# Fitting a nanobody to FRMPD2

The starting design was a nanobody with no settled position on its target, human FERM and PDZ domain-containing protein 2 (FRMPD2). All structures and binding effects described here were computed, and none was measured in a laboratory.

Target sequence: RDLCVVLLNGQHLEVKCDVESTVGAVFNAVTSFANLEELTYFGLAYMKSKEFFFLDSETRLCKIAPEGWREQPQKTSMNTFTLFLRIKFFVSHYGLLQHSLTRHQFYLQLRKDILEERLYCNEEILLQLGVLALQAEFGNYPKEQVESKPYFHVEDYIPASLIERMTALRVQVEVSEMHRLSSALWGEDAELKFLRVTQQLPEYGVLVHQVFSEKRRPEEEMALGICAKGVIVYEVKNNSRIAMLRFQWRETGKISTYQKKFTITSSVTGKKHTFVTDSAKTSKYLLDLCSAQHGFNAQMG

Starting nanobody: EVQLLESGGGLVQPGGSLRLSCAASGFTFSSYGMSWVRQAPGKGPEWVSGISGSGGSTYYADSVKGRFTISRDNSKNTLYLQMNSLRAEDTAVYYCARGGYETYYIDEGYFDYRGQGTLVTVSS

Co-folded model of the target and the binder:
Amino acid sequence: RDLCVVLLNGQHLEVKCDVESTVGAVFNAVTSFANLEELTYFGLAYMKSKEFFFLDSETRLCKIAPEGWREQPQKTSMNTFTLFLRIKFFVSHYGLLQHSLTRHQFYLQLRKDILEERLYCNEEILLQLGVLALQAEFGNYPKEQVESKPYFHVEDYIPASLIERMTALRVQVEVSEMHRLSSALWGEDAELKFLRVTQQLPEYGVLVHQVFSEKRRPEEEMALGICAKGVIVYEVKNNSRIAMLRFQWRETGKISTYQKKFTITSSVTGKKHTFVTDSAKTSKYLLDLCSAQHGFNAQMG
Amino acid sequence: EVQLLESGGGLVQPGGSLRLSCAASGFTFSSYGMSWVRQAPGKGPEWVSGISGSGGSTYYADSVKGRFTISRDNSKNTLYLQMNSLRAEDTAVYYCARGGYETYYIDEGYFDYRGQGTLVTVSS
Repeated sequence: RDLCVVLLNGQHLEVKCDVESTVGAVFNAVTSFANLEELTYFGLAYMKSKEFFFLDSETRLCKIAPEGWREQPQKTSMNTFTLFLRIKFFVSHYGLLQHSLTRHQFYLQLRKDILEERLYCNEEILLQLGVLALQAEFGNYPKEQVESKPYFHVEDYIPASLIERMTALRVQVEVSEMHRLSSALWGEDAELKFLRVTQQLPEYGVLVHQVFSEKRRPEEEMALGICAKGVIVYEVKNNSRIAMLRFQWRETGKISTYQKKFTITSSVTGKKHTFVTDSAKTSKYLLDLCSAQHGFNAQMG
Repeated sequence: EVQLLESGGGLVQPGGSLRLSCAASGFTFSSYGMSWVRQAPGKGPEWVSGISGSGGSTYYADSVKGRFTISRDNSKNTLYLQMNSLRAEDTAVYYCARGGYETYYIDEGYFDYRGQGTLVTVSS
């Protein structure tokens, strides 16, 4: 059977596997192909409703594959099975990563998350990150003797929402001017500066999942951000999220689930905060993700 | 490294005043909301007051409203708590705490770092 794994560099890797194969077997094949040695930060995820859900290594592929995948030997668009190699655990400083290839993977994911608007920051920082990505690929500003052609596509460096607000022409002019005025920087050095900027963002390393208020109004969409430091509660309006509460793990007295409900009890205030998820499976996943991130925080290093 | 260093505690009579300070370093101070949290002897921690990163929004526990004023000076990376009309029940170790993102409400007691604390004793 065929399985597609999307790598962080955008490569689609076709993996041949048995219907009895586990997620762990695929992970080992993919990470070996990519020459990754620092494996503890990575996992395989599937995408549901624009969110990534990480899989346990013991999970059998047949339990998560699309309908008809195990029975149909000839591939069709309806039976394509796609997983994603993603970073699950984010170190507090890129210097804790031992290999340049690992730091490159962090750069690739953070750049992709910026462009796909999973990681938010202000306009000034978005432009700075775009220039850094441009420097990582092209180095110094091209000399003026190049014909008056654009030397990059703005969509490859700046998120679509910013391009819409500023217009493509204005983005191109401002990014080009910032690139022209920038110090010479290339390759890994530009990527490291990108990492330095992004690791300081409030949402760095935060895995965001949709939840709802326990109130019965459908407009009260919320989100939980789960990361090494703890849990962030967001209010979501007009595709924008605003942090309302943040819990460090040591301030979290209890996390519990009941059916579709996920509850955090503050050890500082004693208050309970309950959220509704789309299923009991999602509630359990969020609890397990909290446990994993809490464990990573304890062993950060 | 995030560091928060409280000072200004001491012994004061009921009805007196104290001003606490918290020197912050190791992070962009103006990007974070800040709080004061206190812990009385033998009691659990109690959130006292919070302030947004810009200083534009301030919040107080009911027990201190009208007596305490939180403020910040982002040019000096310093958080303050002016405590007036002090009472015996205000006796506690006071901690400066970094709340979270500036963009929102911080009176739920969430914080990711706190200092060593400064003792305030109110007694006759």

Residues are numbered sequentially along each chain, without an antibody numbering scheme. Every mutation was in the nanobody, and each mutant was built on and compared with the incumbent, the best design up to that point.

## The CDR3 loop

G100Y was predicted to be harmless but no help. With either glycine or a bulky aromatic ring at this CDR3 position, the nanobody could not be placed reliably on the target, and the starting design remained the incumbent.

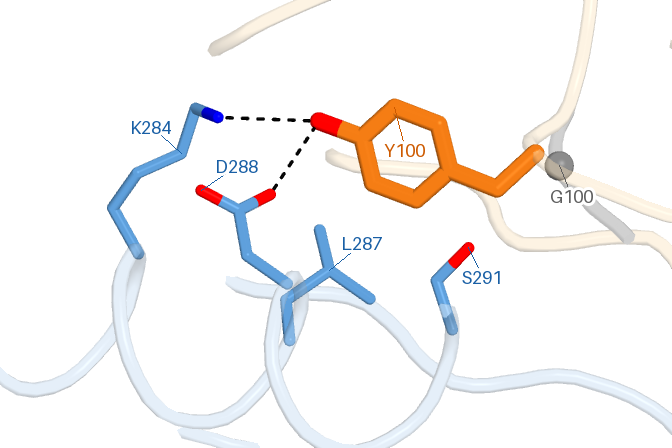
G100Y near target K284, L287, D288 and S291, with the old binder laid onto the new pose, the old side chain gray, the new one orange and target residues blue. These views use one predicted model apiece and draw its polar contacts as dashes; the description keeps to bonds found in a majority of the models.

Y101S/Y110W came out far ahead in the prediction and became the incumbent. The nanobody now had a defined pose, although S101 only grazed target S256, T257 and Y258, and W110 made no persistent contact. Such sparse contacts did not explain the gain. The pair may have changed how CDR3 presented its other residues to the target.

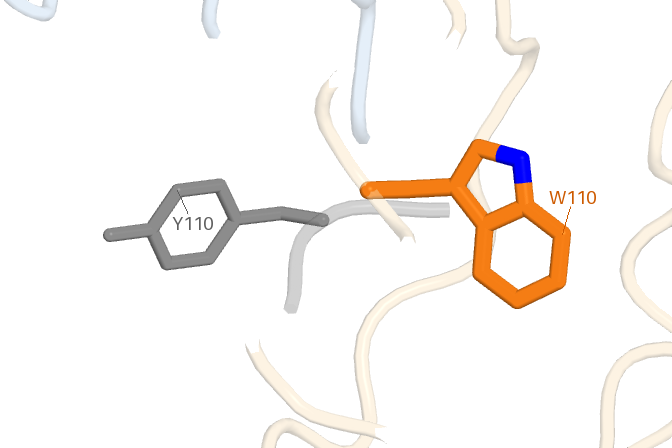
Y110W, with the old binder laid onto the new pose and no target residue close enough to be drawn.

Y104N/D107Y was expected to hurt badly. In the incumbent, Y104 and D107 made backbone-to-backbone hydrogen bonds with target I255 and G253, respectively, pairing CDR3 with a target strand. The Y104 ring also lay against L287, S291 and H294 of a target helix, with a hydrogen bond to that histidine. The mutant had no reliable pose and was dropped. Asparagine may have been too small to cover the helix, or Y107 may have disturbed the strand pairing.

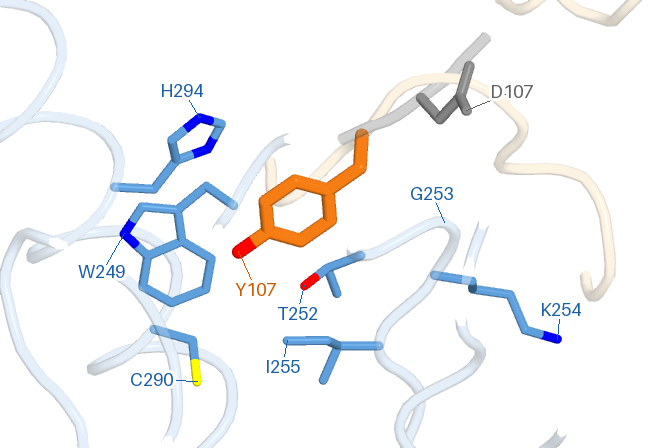
D107Y with target W249, T252, G253, K254, I255, C290 and H294.

The reversion W110Y fell far behind in the prediction, so tryptophan stayed. Although W110 had no lasting contact with the target, restoring tyrosine left the nanobody without a dependable placement. This mutant was simply the starting design plus Y101S, so the serine alone was insufficient. In this background tryptophan mattered, perhaps through the shape of the loop.

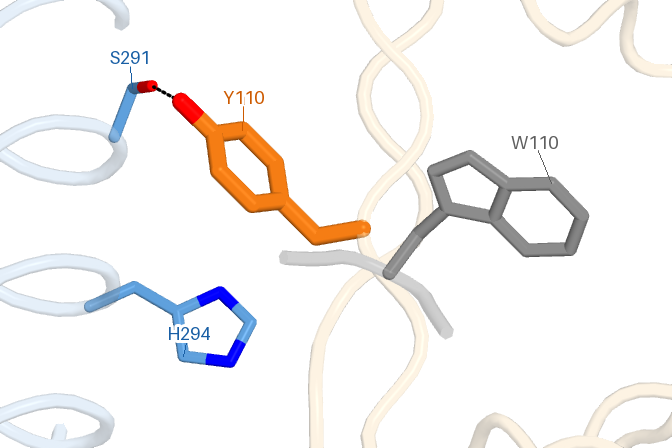
W110Y near target S291 and H294, with the old binder superposed on the new pose.

## CDR2, the framework and the flank of CDR3

S57Y, in CDR2, was predicted to be harmful and was not kept. Neither serine nor tyrosine engaged the target consistently, but binder D107 lost its packing against target G253. The cost may therefore have been indirect, through a small shift in how CDR3 sat.

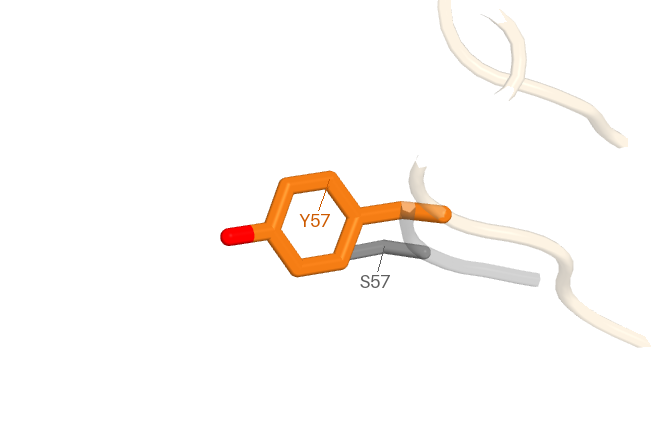
S57Y, with no target residue near enough to be drawn.

D62R/W110Y came out ahead in the prediction, and both mutations were carried forward. Framework D62 had only brushed target K284, whereas R62 formed salt bridges with D56 and E58 in an acidic target loop. Y110 now rested against target G253, T265 and S267, which tryptophan had not done. Only D62R separated this mutant from the lone W110Y reversion, so arginine made the difference when tyrosine occupied position 110. A plausible reading is that a charge-matched anchor outside CDR3 steadied a pose in which the tyrosine could pack.

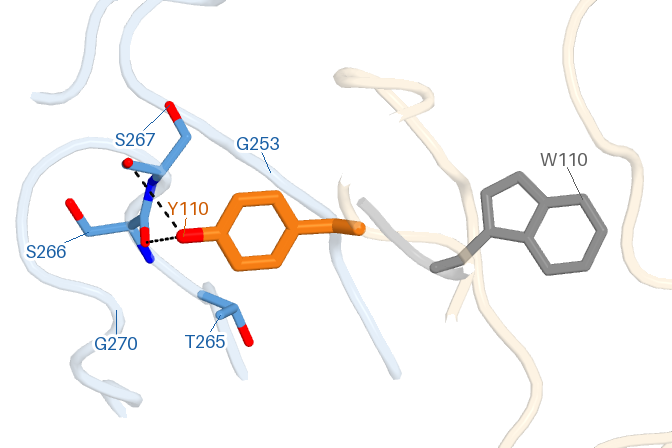
W110Y with target G253, T265, S266, S267 and G270.

G53Y/R62D/K65E was predicted to be very harmful and was discarded. No clear pose remained. Neither G53 in CDR2 nor K65 in the framework had held on to the target, so the likeliest cause was R62D, which replaced the partner of target D56 and E58 with a like charge. That agreed with the earlier result for D62 alongside Y110, although the other mutations could have contributed.

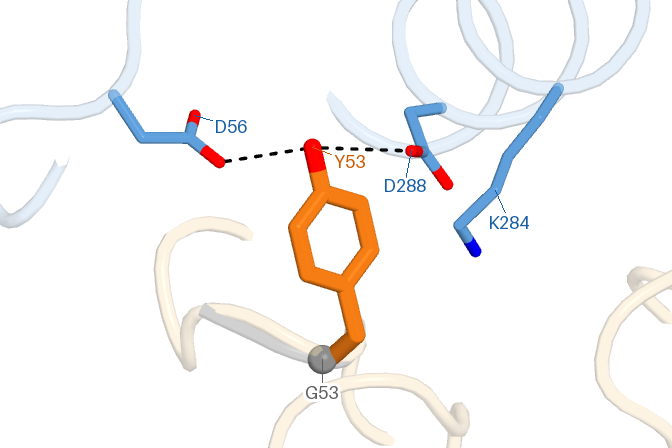
G53Y near target D56, K284 and D288, with the old binder laid onto the new pose.

G53T/S57E/D107N came out behind in the prediction, leaving the incumbent in place. Position 53 still had no steady partner, but E57 gained hydrogen bonds to target Y258 and Q259. N107 kept the backbone bond to target G253, added hydrogen bonds to the backbone of target W249, R250 and T252, and packed against R250. Binder D112 also gained salt bridges with target K254 and K272.

Against these gains, R62 lost its bridge to target D56, and Y110 exchanged its packing on target G253 and S267 for G270. The new polar contacts apparently did not repay those losses, perhaps because polar groups must shed water before they can pair.

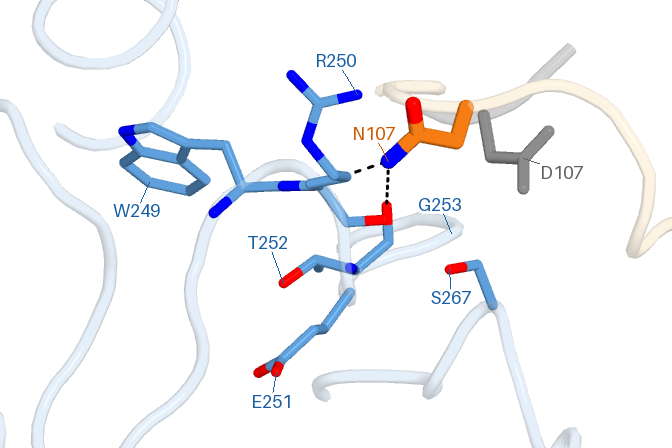
D107N with target W249, R250, E251, T252, G253 and S267.

G53T/D107N/E108P was expected to hurt and was set aside. Here N107 reproduced the aspartate's backbone bond and packing with target G253, while positions 53 and 108 had no regular contact before or after. Target K254 gained packing from binder I106 and a salt bridge from binder D112, but binder Y59 came away from target Y258. That loss, or proline's constraint on CDR3, may have mattered. This mutant shared both G53T and D107N with the previous one, so neither could be singled out.

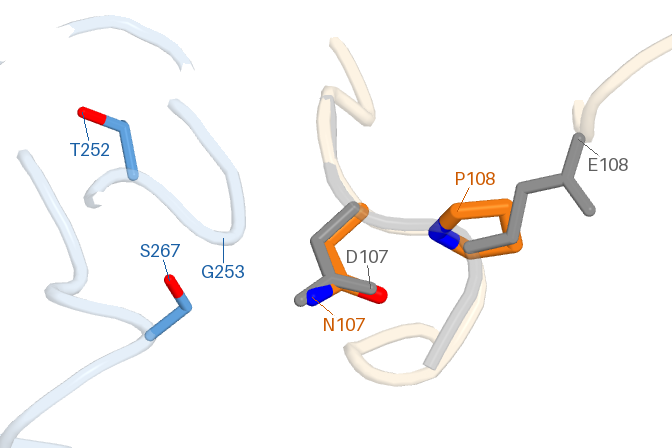
D107N and E108P beside target T252, G253 and S267.

## Around target Y258

S52D/G53T/S54E/E108A edged slightly ahead in the prediction and became the incumbent. In CDR2, D52 made glancing contact with target Y258, where serine had made no steady contact. The other mutated positions had no persistent target partner before or after. The contacts did little to explain this small gain, and no single mutation could be credited.

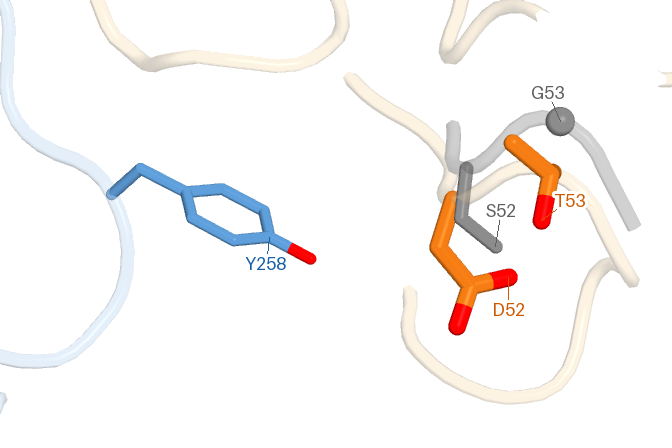
S52D and G53T with target Y258.

E54S/G100R was predicted to be harmful. Position 54 remained unengaged, while R100, unlike glycine, hydrogen-bonded to target Y258 and packed against it. Binder D52 gained the same kinds of contact with that tyrosine, and R62 added packing against target E58. These additions did not account for the outcome. Losing glycine's flexibility in CDR3 or the charge at position 54 may have carried a cost, and neither mutation was kept.

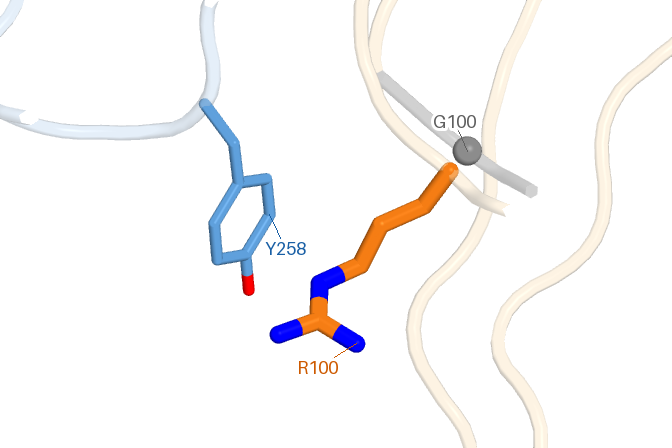
G100R with target Y258.

## The middle and base of CDR3, with CDR2

Y105E landed far behind in the prediction and was rejected. Y105 had packed against target K254, and with glutamate the nanobody lost its defined pose. An acid might seem a natural partner for lysine, but lysine also has a long hydrocarbon stem on which an aromatic ring can lie. The result suggested that this packing, or tyrosine's greater preference for a strand conformation, was worth more than a possible salt bridge.

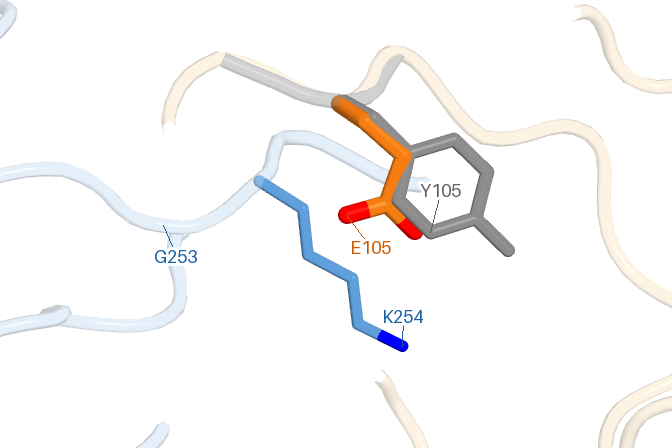
Y105E beside target G253 and K254.

R98K/A108E/Y113H was expected to hurt severely, and the incumbent stood. None of these CDR3 positions had been in steady contact with the target, yet the mutant could not be placed with confidence. Positions 98 and 113 lay at the base of the loop, so a loss of internal support was a possible explanation.

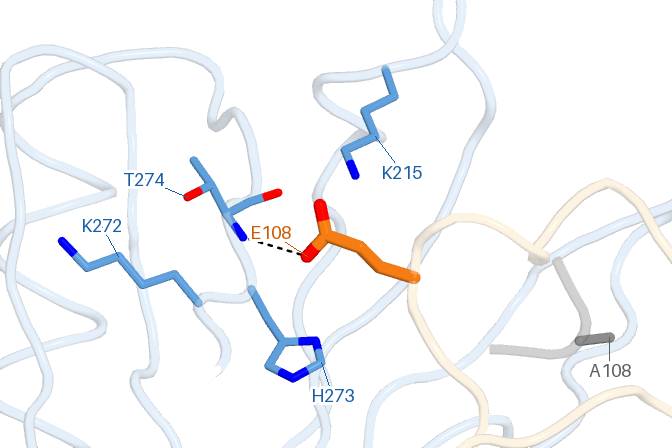
A108E near target K215, K272, H273 and T274, with the old binder superposed on the new pose.

D52Y/A108E/Y113H came out slightly behind in the prediction and was not adopted. Y52 packed against target Y258, which aspartate had only skimmed, and positions 108 and 113 still had no lasting target contact. Because the pose survived A108E/Y113H here, R98K became the main suspect for the previous mutant's large loss. That remained an inference, since Y52 might have compensated for the shared mutations.

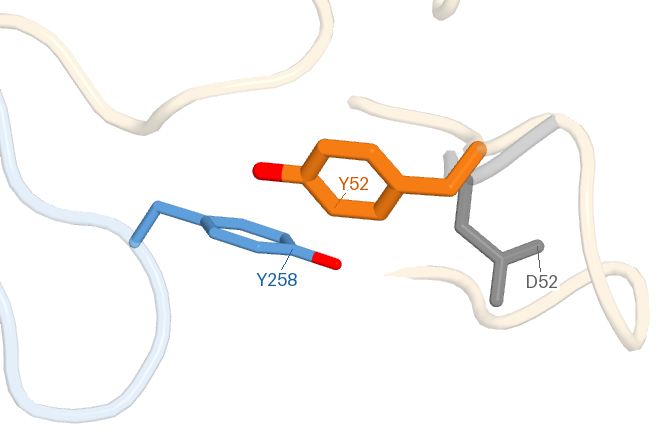
D52Y with target Y258.

## The whole interface

The best design overall was the S52D/G53T/S54E/E108A mutant, which also carried the earlier D62R and Y101S and had the original tyrosine back at position 110. It came out far ahead of the starting design in the prediction, with a confidently modelled interface.

Final nanobody: EVQLLESGGGLVQPGGSLRLSCAASGFTFSSYGMSWVRQAPGKGPEWVSGIDTEGGSTYYARSVKGRFTISRDNSKNTLYLQMNSLRAEDTAVYYCARGGSETYYIDAGYFDYRGQGTLVTVSS

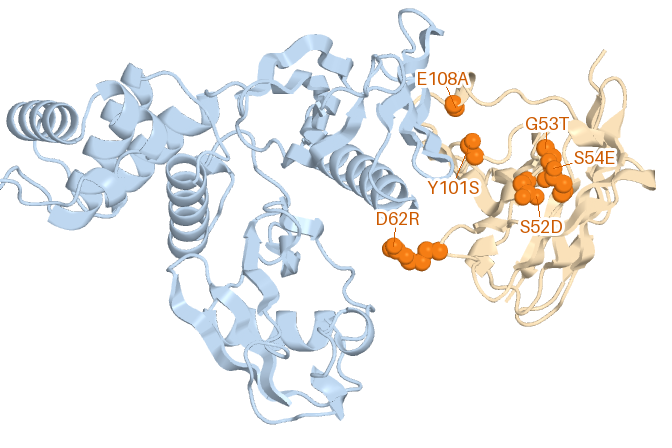
The final complex, with the target pale blue, the binder pale orange and side chains that differ from the start shown as orange spheres.

The predictions favored a CDR3 lying along the target strand, with binder E102 backbone-bonded to target T257, Y104 to target I255, and I106 and D107 to target G253. Large side chains covered the surface on either side: aromatic Y104 on target L287, S291 and H294, aromatic Y105 on target K254, and Y110 on target G253, K254, T265 and S267. Hydrophobic I106 sat against target W249, T252, I255 and H294, and T103 hydrogen-bonded to target S256. Acidic E102 bridged to target K284, though close to the like charge of target D288. Positions 102, 103 and 106 were never varied, so their preferences remained untested.

Beyond that core, the predictions favored arginine at framework position 62, facing target D56, E58 and D288. Small residues at binder positions 100 and 101, aspartate at 107 and arginine at 98 appeared worth keeping, on less direct evidence. The changes to avoid were an acid at 105, an acid at 62 alongside Y110, and the combined replacement of Y104 and D107. Extra contacts around target Y258 were no assurance of better predicted binding.